# Reshaping a nanobody against a halobacterial sugar metabolism cluster protein

The target was a sugar metabolism cluster protein from Halobacteria.

Target sequence: MADGDVVLNRNFEIDAQEGTRAELFAVEDSSYPGGYYYRFQYYAPEDGQQILRYDNAHDSDIGHHHRHVGDDVTGIEFDGLQDHVARFQQEVLQINARR

Starting nanobody, numbered sequentially rather than by an antibody scheme: QVQLQESGGGLVQAGGSLRLSCAASGFTFDSNSMGWYRQAPGKEREFVAWIYWSGSANYADSVKGRFTISRDNAKNTVYLQMNSLKPEDTAVYYCARLGIEGDRLIAYWGQGTQVTVSS

The predicted pose of the binder on its target:
Amino acid sequence: MADGDVVLNRNFEIDAQEGTRAELFAVEDSSYPGGYYYRFQYYAPEDGQQILRYDNAHDSDIGHHHRHVGDDVTGIEFDGLQDHVARFQQEVLQINARR
Amino acid sequence: QVQLQESGGGLVQAGGSLRLSCAASGFTFDSNSMGWYRQAPGKEREFVAWIYWSGSANYADSVKGRFTISRDNAKNTVYLQMNSLKPEDTAVYYCARLGIEGDRLIAYWGQGTQVTVSS
């Protein structure tokens, strides 16, 4: 049921003026690709728009680990949870710096 | 307090090489990744390269194959080896790190080091 341990459940302010936030969620679960079920999201709560998302939903066409930017979905590599978090955070920084 | 100190910038002819260093101090977090951004006059700051815990790296398309980022964890230092330099690489190069303060994700920036590539 609550079947693995929650190892990451964080929410960060990214830009106070734009109201953007990032959410990091991960549960240890050996049945999922990479040994975790995870969902990382960078979003604007006021308009409900998702800017960036990393997850490991099932989609064999592009691999097990996914990156969503708007409507675009691509496969990404998973080199462990810490690196994956760091990659997400760095990309959030990159997107936020362009704005 | 977190400090990032860049060095190694300068003037170089096109086709030449430079190696930038970034010495980091004042942080004790177990989760640190670092990298480089650059900013040319009149342009927005742009991503160059990033290095993760594992030693894995990610690069902007414009520098792939020419730049190599590396890390010496014992010295808390990150390097950017820049080969086959072009005039388009002329910019102030900033060392960067992400950190967490409370529930804010914060970018920390160095002062920058000038790289000028002459034709």

Every structure and binding outcome here was predicted by computer, and none was measured.

## Along the target's helix and strand

The first variant, W53R+L98F, was predicted to bind far worse than the starting nanobody. The binder's W53, in CDR2, had rested against target Q82 and hydrogen-bonded through its backbone to D83, while L98, in CDR3, lay against Q89 and L93 on the target's helix. A phenyl ring may have crowded that spot, but the variant had no reliable bound structure in which to check.

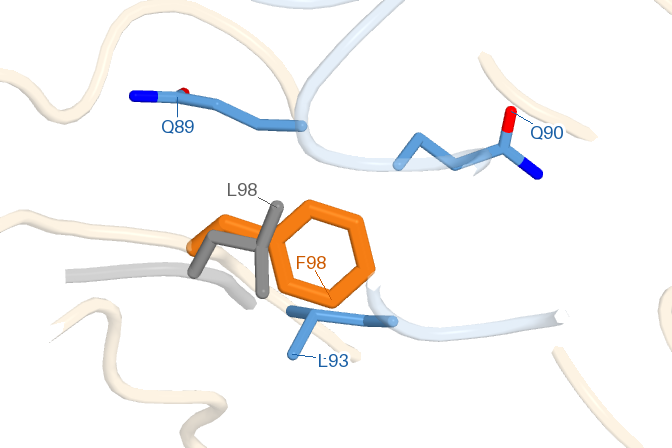
L98F near target Q89, Q90 and L93, with the old side chain gray, the new one orange and target residues blue. Only one of the repeated predictions is pictured each time, with dashes for its possible hydrogen bonds; only those that persist from model to model count as bonds in the text.

With W50N+N58Q+I100W+D103H, predicted affinity was much lower, and again no convincing complex emerged. The binder's W50, in CDR2, had covered target Q90 and L93, and I100, in CDR3, had met target F12. Asparagine offers little of tryptophan's broad surface, and the new ring at 100 needs extra room, so either could have hurt.

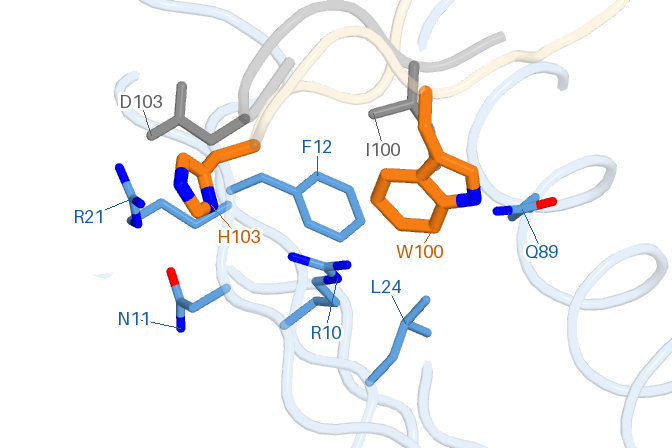
I100W and D103H beside target R10, N11 and F12.

S33T+W50Q+I100Y+R104V was also a far poorer predicted binder, with no dependable placement on the target. It similarly made position 50 polar and position 100 aromatic, and it removed the long CDR3 arginine that had lain along target E13.

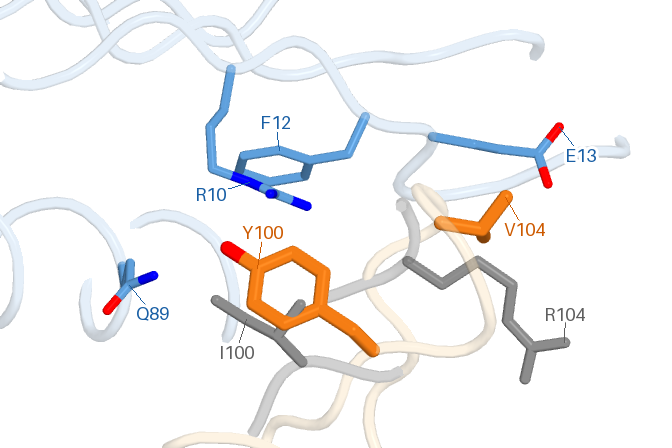
I100Y and R104V with target R10, F12, E13 and Q89.

Predicted binding was sharply reduced by S33D+S54G+N58P+L98I. The binder's S54, in CDR2, had hydrogen-bonded to target D83 through both side chain and backbone. Glycine lacks that hydroxyl, and proline at 58 could have strained the backbone, though the complex was too uncertain to confirm either idea.

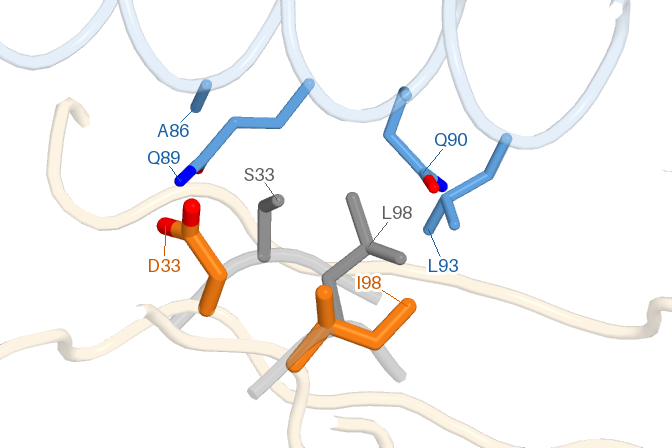
L98I and S33D facing target A86, Q89, Q90 and L93.

The modelled interface deteriorated badly with Y52W+S54R+L98I+A107I. The binder's Y52, in CDR2, had sat against target A86 and R87, and A107, in CDR3, had only grazed target L93. Larger side chains at 52, 54 and 107 may have pushed the helix away, but no trustworthy arrangement was found. The starting nanobody remained the current lead.

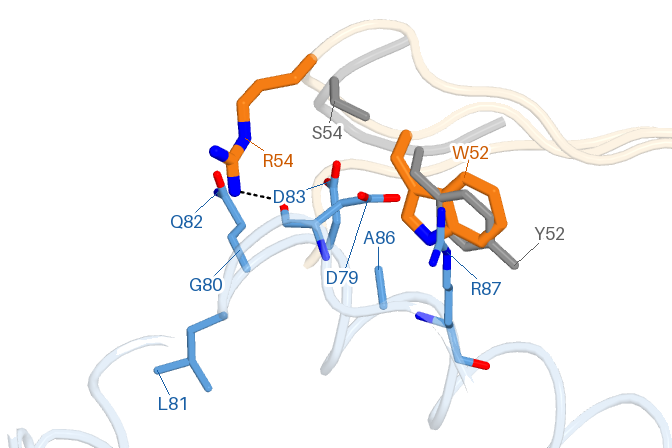
Y52W and S54R around target D83, A86 and R87.

## Around target R87, F12 and E13

N58D+I100V was predicted to bind better and became the current lead, so both substitutions were carried forward. The binder's N58, in CDR2, had merely brushed target Q90, whereas D58 formed a salt bridge with target R87. Aspartate is about the size of asparagine but adds a charge that complements arginine. The smaller V100 still met target F12. The salt bridge is a plausible source of the gain, although neither substitution was tested alone.

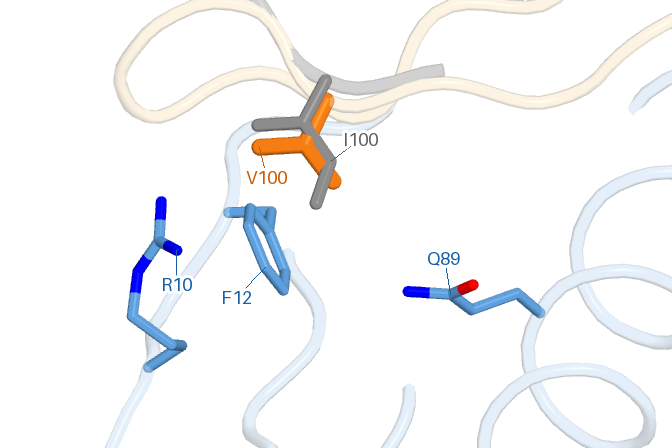
I100V next to target R10, F12 and Q89.

Against this new lead, Y52E+W53L+R104F+L105Y had much lower predicted affinity and could not be placed reliably. The binder's L105, in CDR3, had nestled among target F12, I14 and Q89 while pairing its backbone with that of E13. Tyrosine may have been too large there, and glutamate at 52 traded an aromatic surface for a negative charge near target D83.

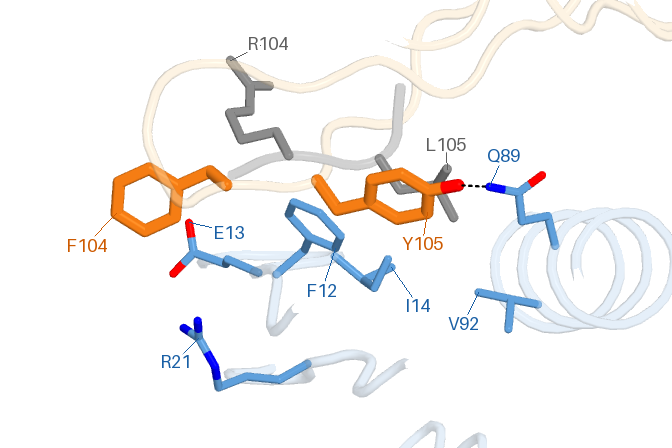
L105Y and R104F among target F12, E13, I14 and Q89.

W50H+W53T+S56D+V100F was predicted to bind far worse, with no clear bound arrangement. In the current lead, S56 of CDR2 hydrogen-bonded to target D83, which an aspartate might instead repel. The variant also shrank W50 and enlarged residue 100, a pairing that had already fared poorly.

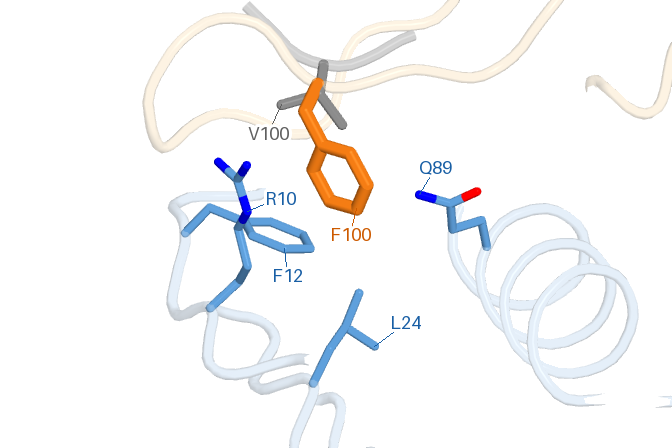
V100F near target R10, F12, L24 and Q89.

For S54G+L98E+D103S+R104E, predicted binding was greatly reduced. The binder's L98 had been tucked against target Q89, Q90 and L93, where burying a charge would probably be costly, and E104 risked repulsion from target E13. Both explanations rest on the lead's contacts, since the variant's own were unresolved.

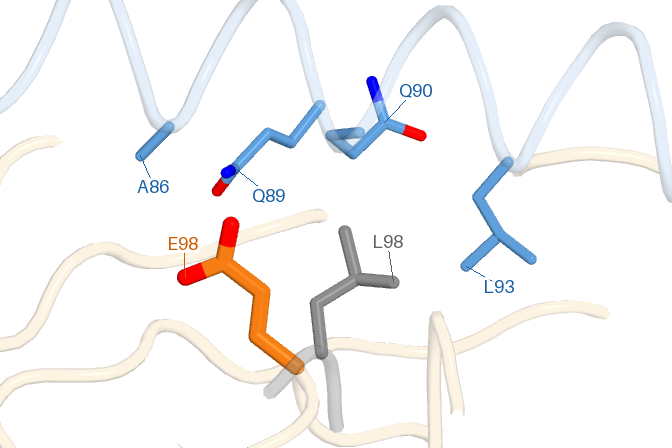
L98E, laid onto the earlier design's pose, with target A86, Q89, Q90 and L93.

W53R+D58N+V100I+D103E made a far poorer predicted binder. This time the complex was interpretable: R53 still met target Q82, I100 met target F12, and E103 kept the backbone hydrogen bond to target E13. The conspicuous loss was the salt bridge to target R87, which supports a role for D58 without isolating it.

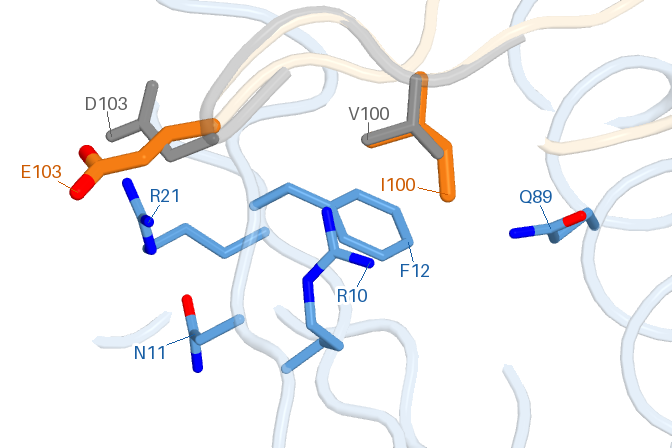
D103E and V100I beside target R10, N11 and F12.

## The CDR3 turn and its neighbours

Predicted affinity was lower with L98V+G102P. The shorter V98 kept target Q89 and L93 but no longer reached Q90. The binder's G102 had made a backbone hydrogen bond to target R10, which proline only skimmed. Residues 100, 103 and 104 also lost their contacts with target F12 and E13, although framework Y37 gained one with target A97. Proline's rigidity may have bent CDR3 away from the strand.

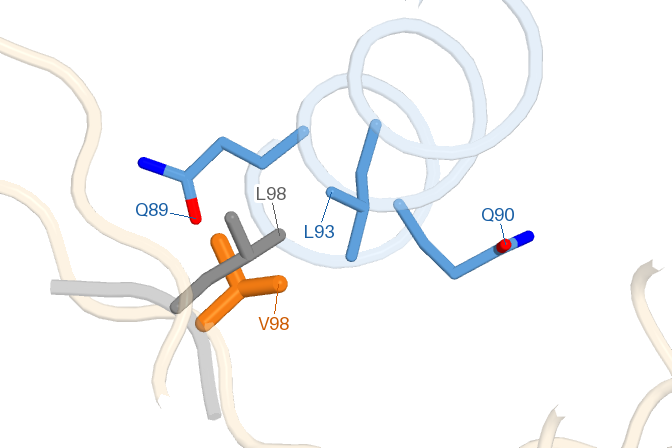
L98V against target Q89, Q90 and L93.

With M34L+W53A+G102N+R104K, predicted binding was improved, and all four substitutions passed into the current lead. Binder residue 34, in CDR1, had no lasting target contact before or after. A53 only grazed target Q82 and D83, N102 gave up the hydrogen bond to target R10, and K104 lay along target E13 as arginine had, retaining the positive charge. These contacts do not explain the gain, but they suggest that neither the large ring at 53 nor the R10 bond was essential.

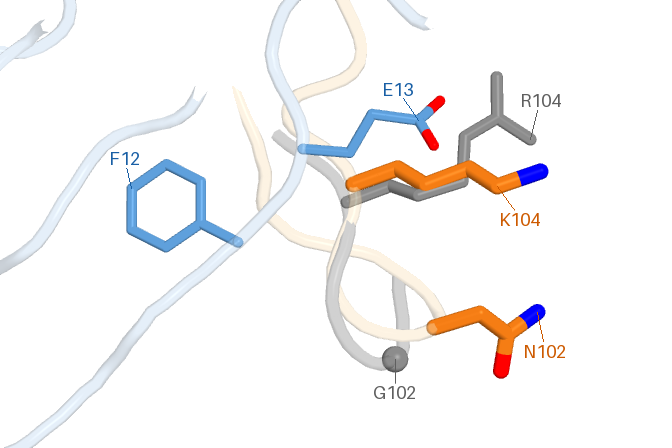
R104K and G102N near target F12 and E13.

## The surfaces under CDR1, CDR2 and CDR3

Y52R+S54T+L98V+L105F was predicted to bind much worse than the updated lead. The binder's Y52 had spread across target D83, A86 and R87, whereas R52 put a positive charge near that same arginine. T54 lost the hydrogen bond to target D83, and V98 again fell short of target Q90. F105 kept leucine's packing partners but lost the backbone bond to target E13, perhaps because its bulk displaced the loop. The binder's S31 and A107 also let go of target Q82 and L93, respectively.

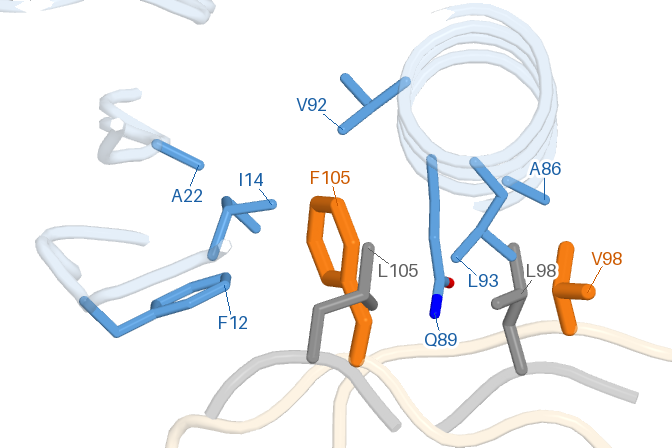
L105F and L98V among target F12, I14, Q89, V92 and L93.

The modelled interface deteriorated severely under S33M+D58I+V100D+K104N, leaving no credible complex. Isoleucine at 58 cannot form a salt bridge with target R87, aspartate at 100 is a poor partner for the nonpolar ring of target F12, and asparagine at 104 removed a positive charge beside target E13. Any of these could have contributed.

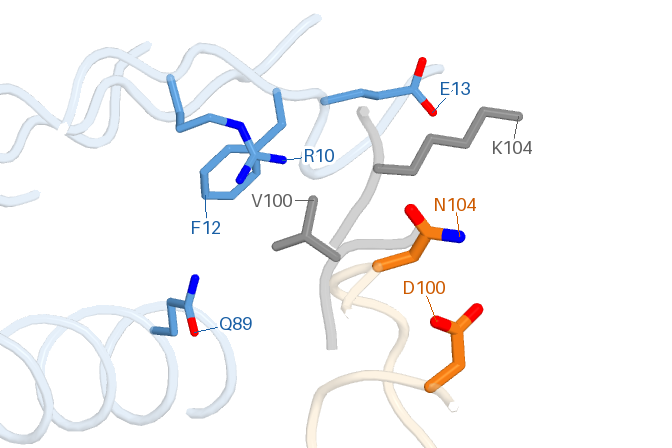
K104N and V100D, laid onto the earlier design's pose, near target R10, F12 and E13.

Y52L+S56H had far lower predicted affinity. L52 still touched target D83 and A86 but lost R87. Residue 56, already in only faint contact with target D79, D83 and R87, just brushed D79 as histidine. Tyrosine's flat ring may support the arginine in a way leucine cannot, though H56 could share the blame.

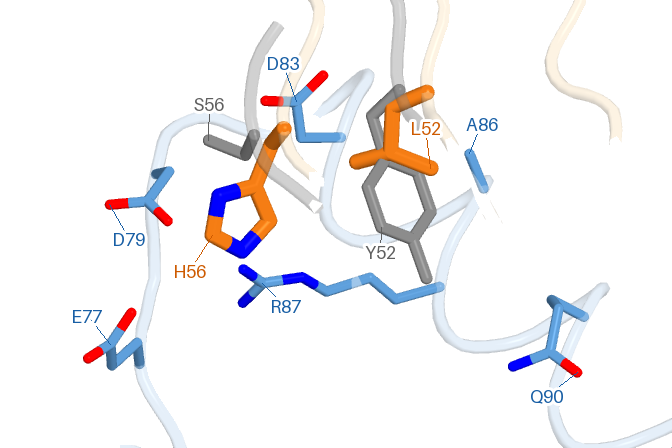
Y52L and S56H around target D79, D83, A86 and R87.

S31G+S33W+D103Y+L105R was a much poorer predicted binder, and its position on the target was uncertain. Arginine at 105 brought a charge to the largely nonpolar patch that leucine had occupied among target F12, I14, Q89 and V92. In CDR1, tryptophan may also have been too bulky to replace S33, which had lightly touched target A86.

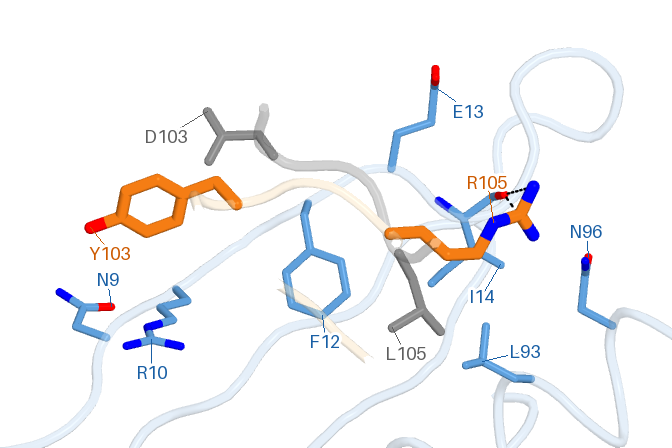
L105R and D103Y beside target R10, F12, E13 and I14.

## The whole interface

The best design overall was the starting nanobody with M34L+W53A+N58D+I100V+G102N+R104K. It was predicted to bind far better than the start, with moderate confidence in the modelled interface.

Final sequence: QVQLQESGGGLVQAGGSLRLSCAASGFTFDSNSLGWYRQAPGKEREFVAWIYASGSADYADSVKGRFTISRDNAKNTVYLQMNSLKPEDTAVYYCARLGVENDKLIAYWGQGTQVTVSS

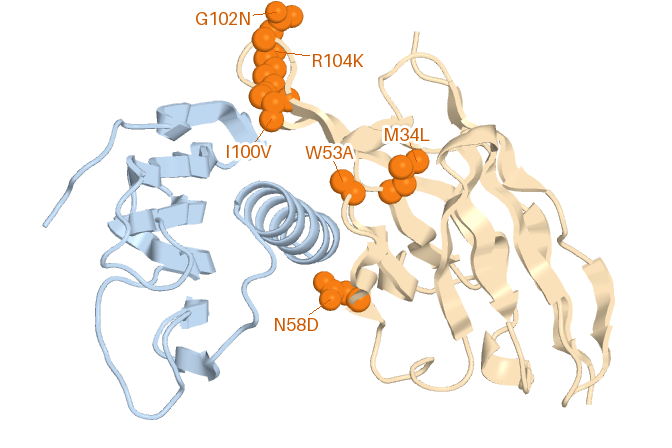
The final complex, with the target pale blue, the binder pale orange and side chains that differ from the start as orange spheres.

Along the target's helix, the predictions favored broad aromatic and nonpolar cover. The binder's W50 and L98, with framework Y37, F47 and W109, covered target Q89, Q90, L93 and Q94, although those framework positions were never varied. Around target D83 and R87, the favored combination was tyrosine at 52, a small hydrogen-bonding serine at 54 and a negative charge at 58. Position 53 could be small.

At the target's strand, the predictions favored a compact aliphatic residue at 100 against F12, a long positive side chain at 104 beside E13, and leucine at 105 between strand and helix. The backbones of binder residues 103 and 105 paired with that of target E13.

They disfavored variants with smaller polar residues at 50, aromatic rings or charges at 98, 100 or 105, proline at 102, or a positive charge facing target R87. Because every variant combined substitutions, these preferences are inferred from patterns and remain untested one position at a time.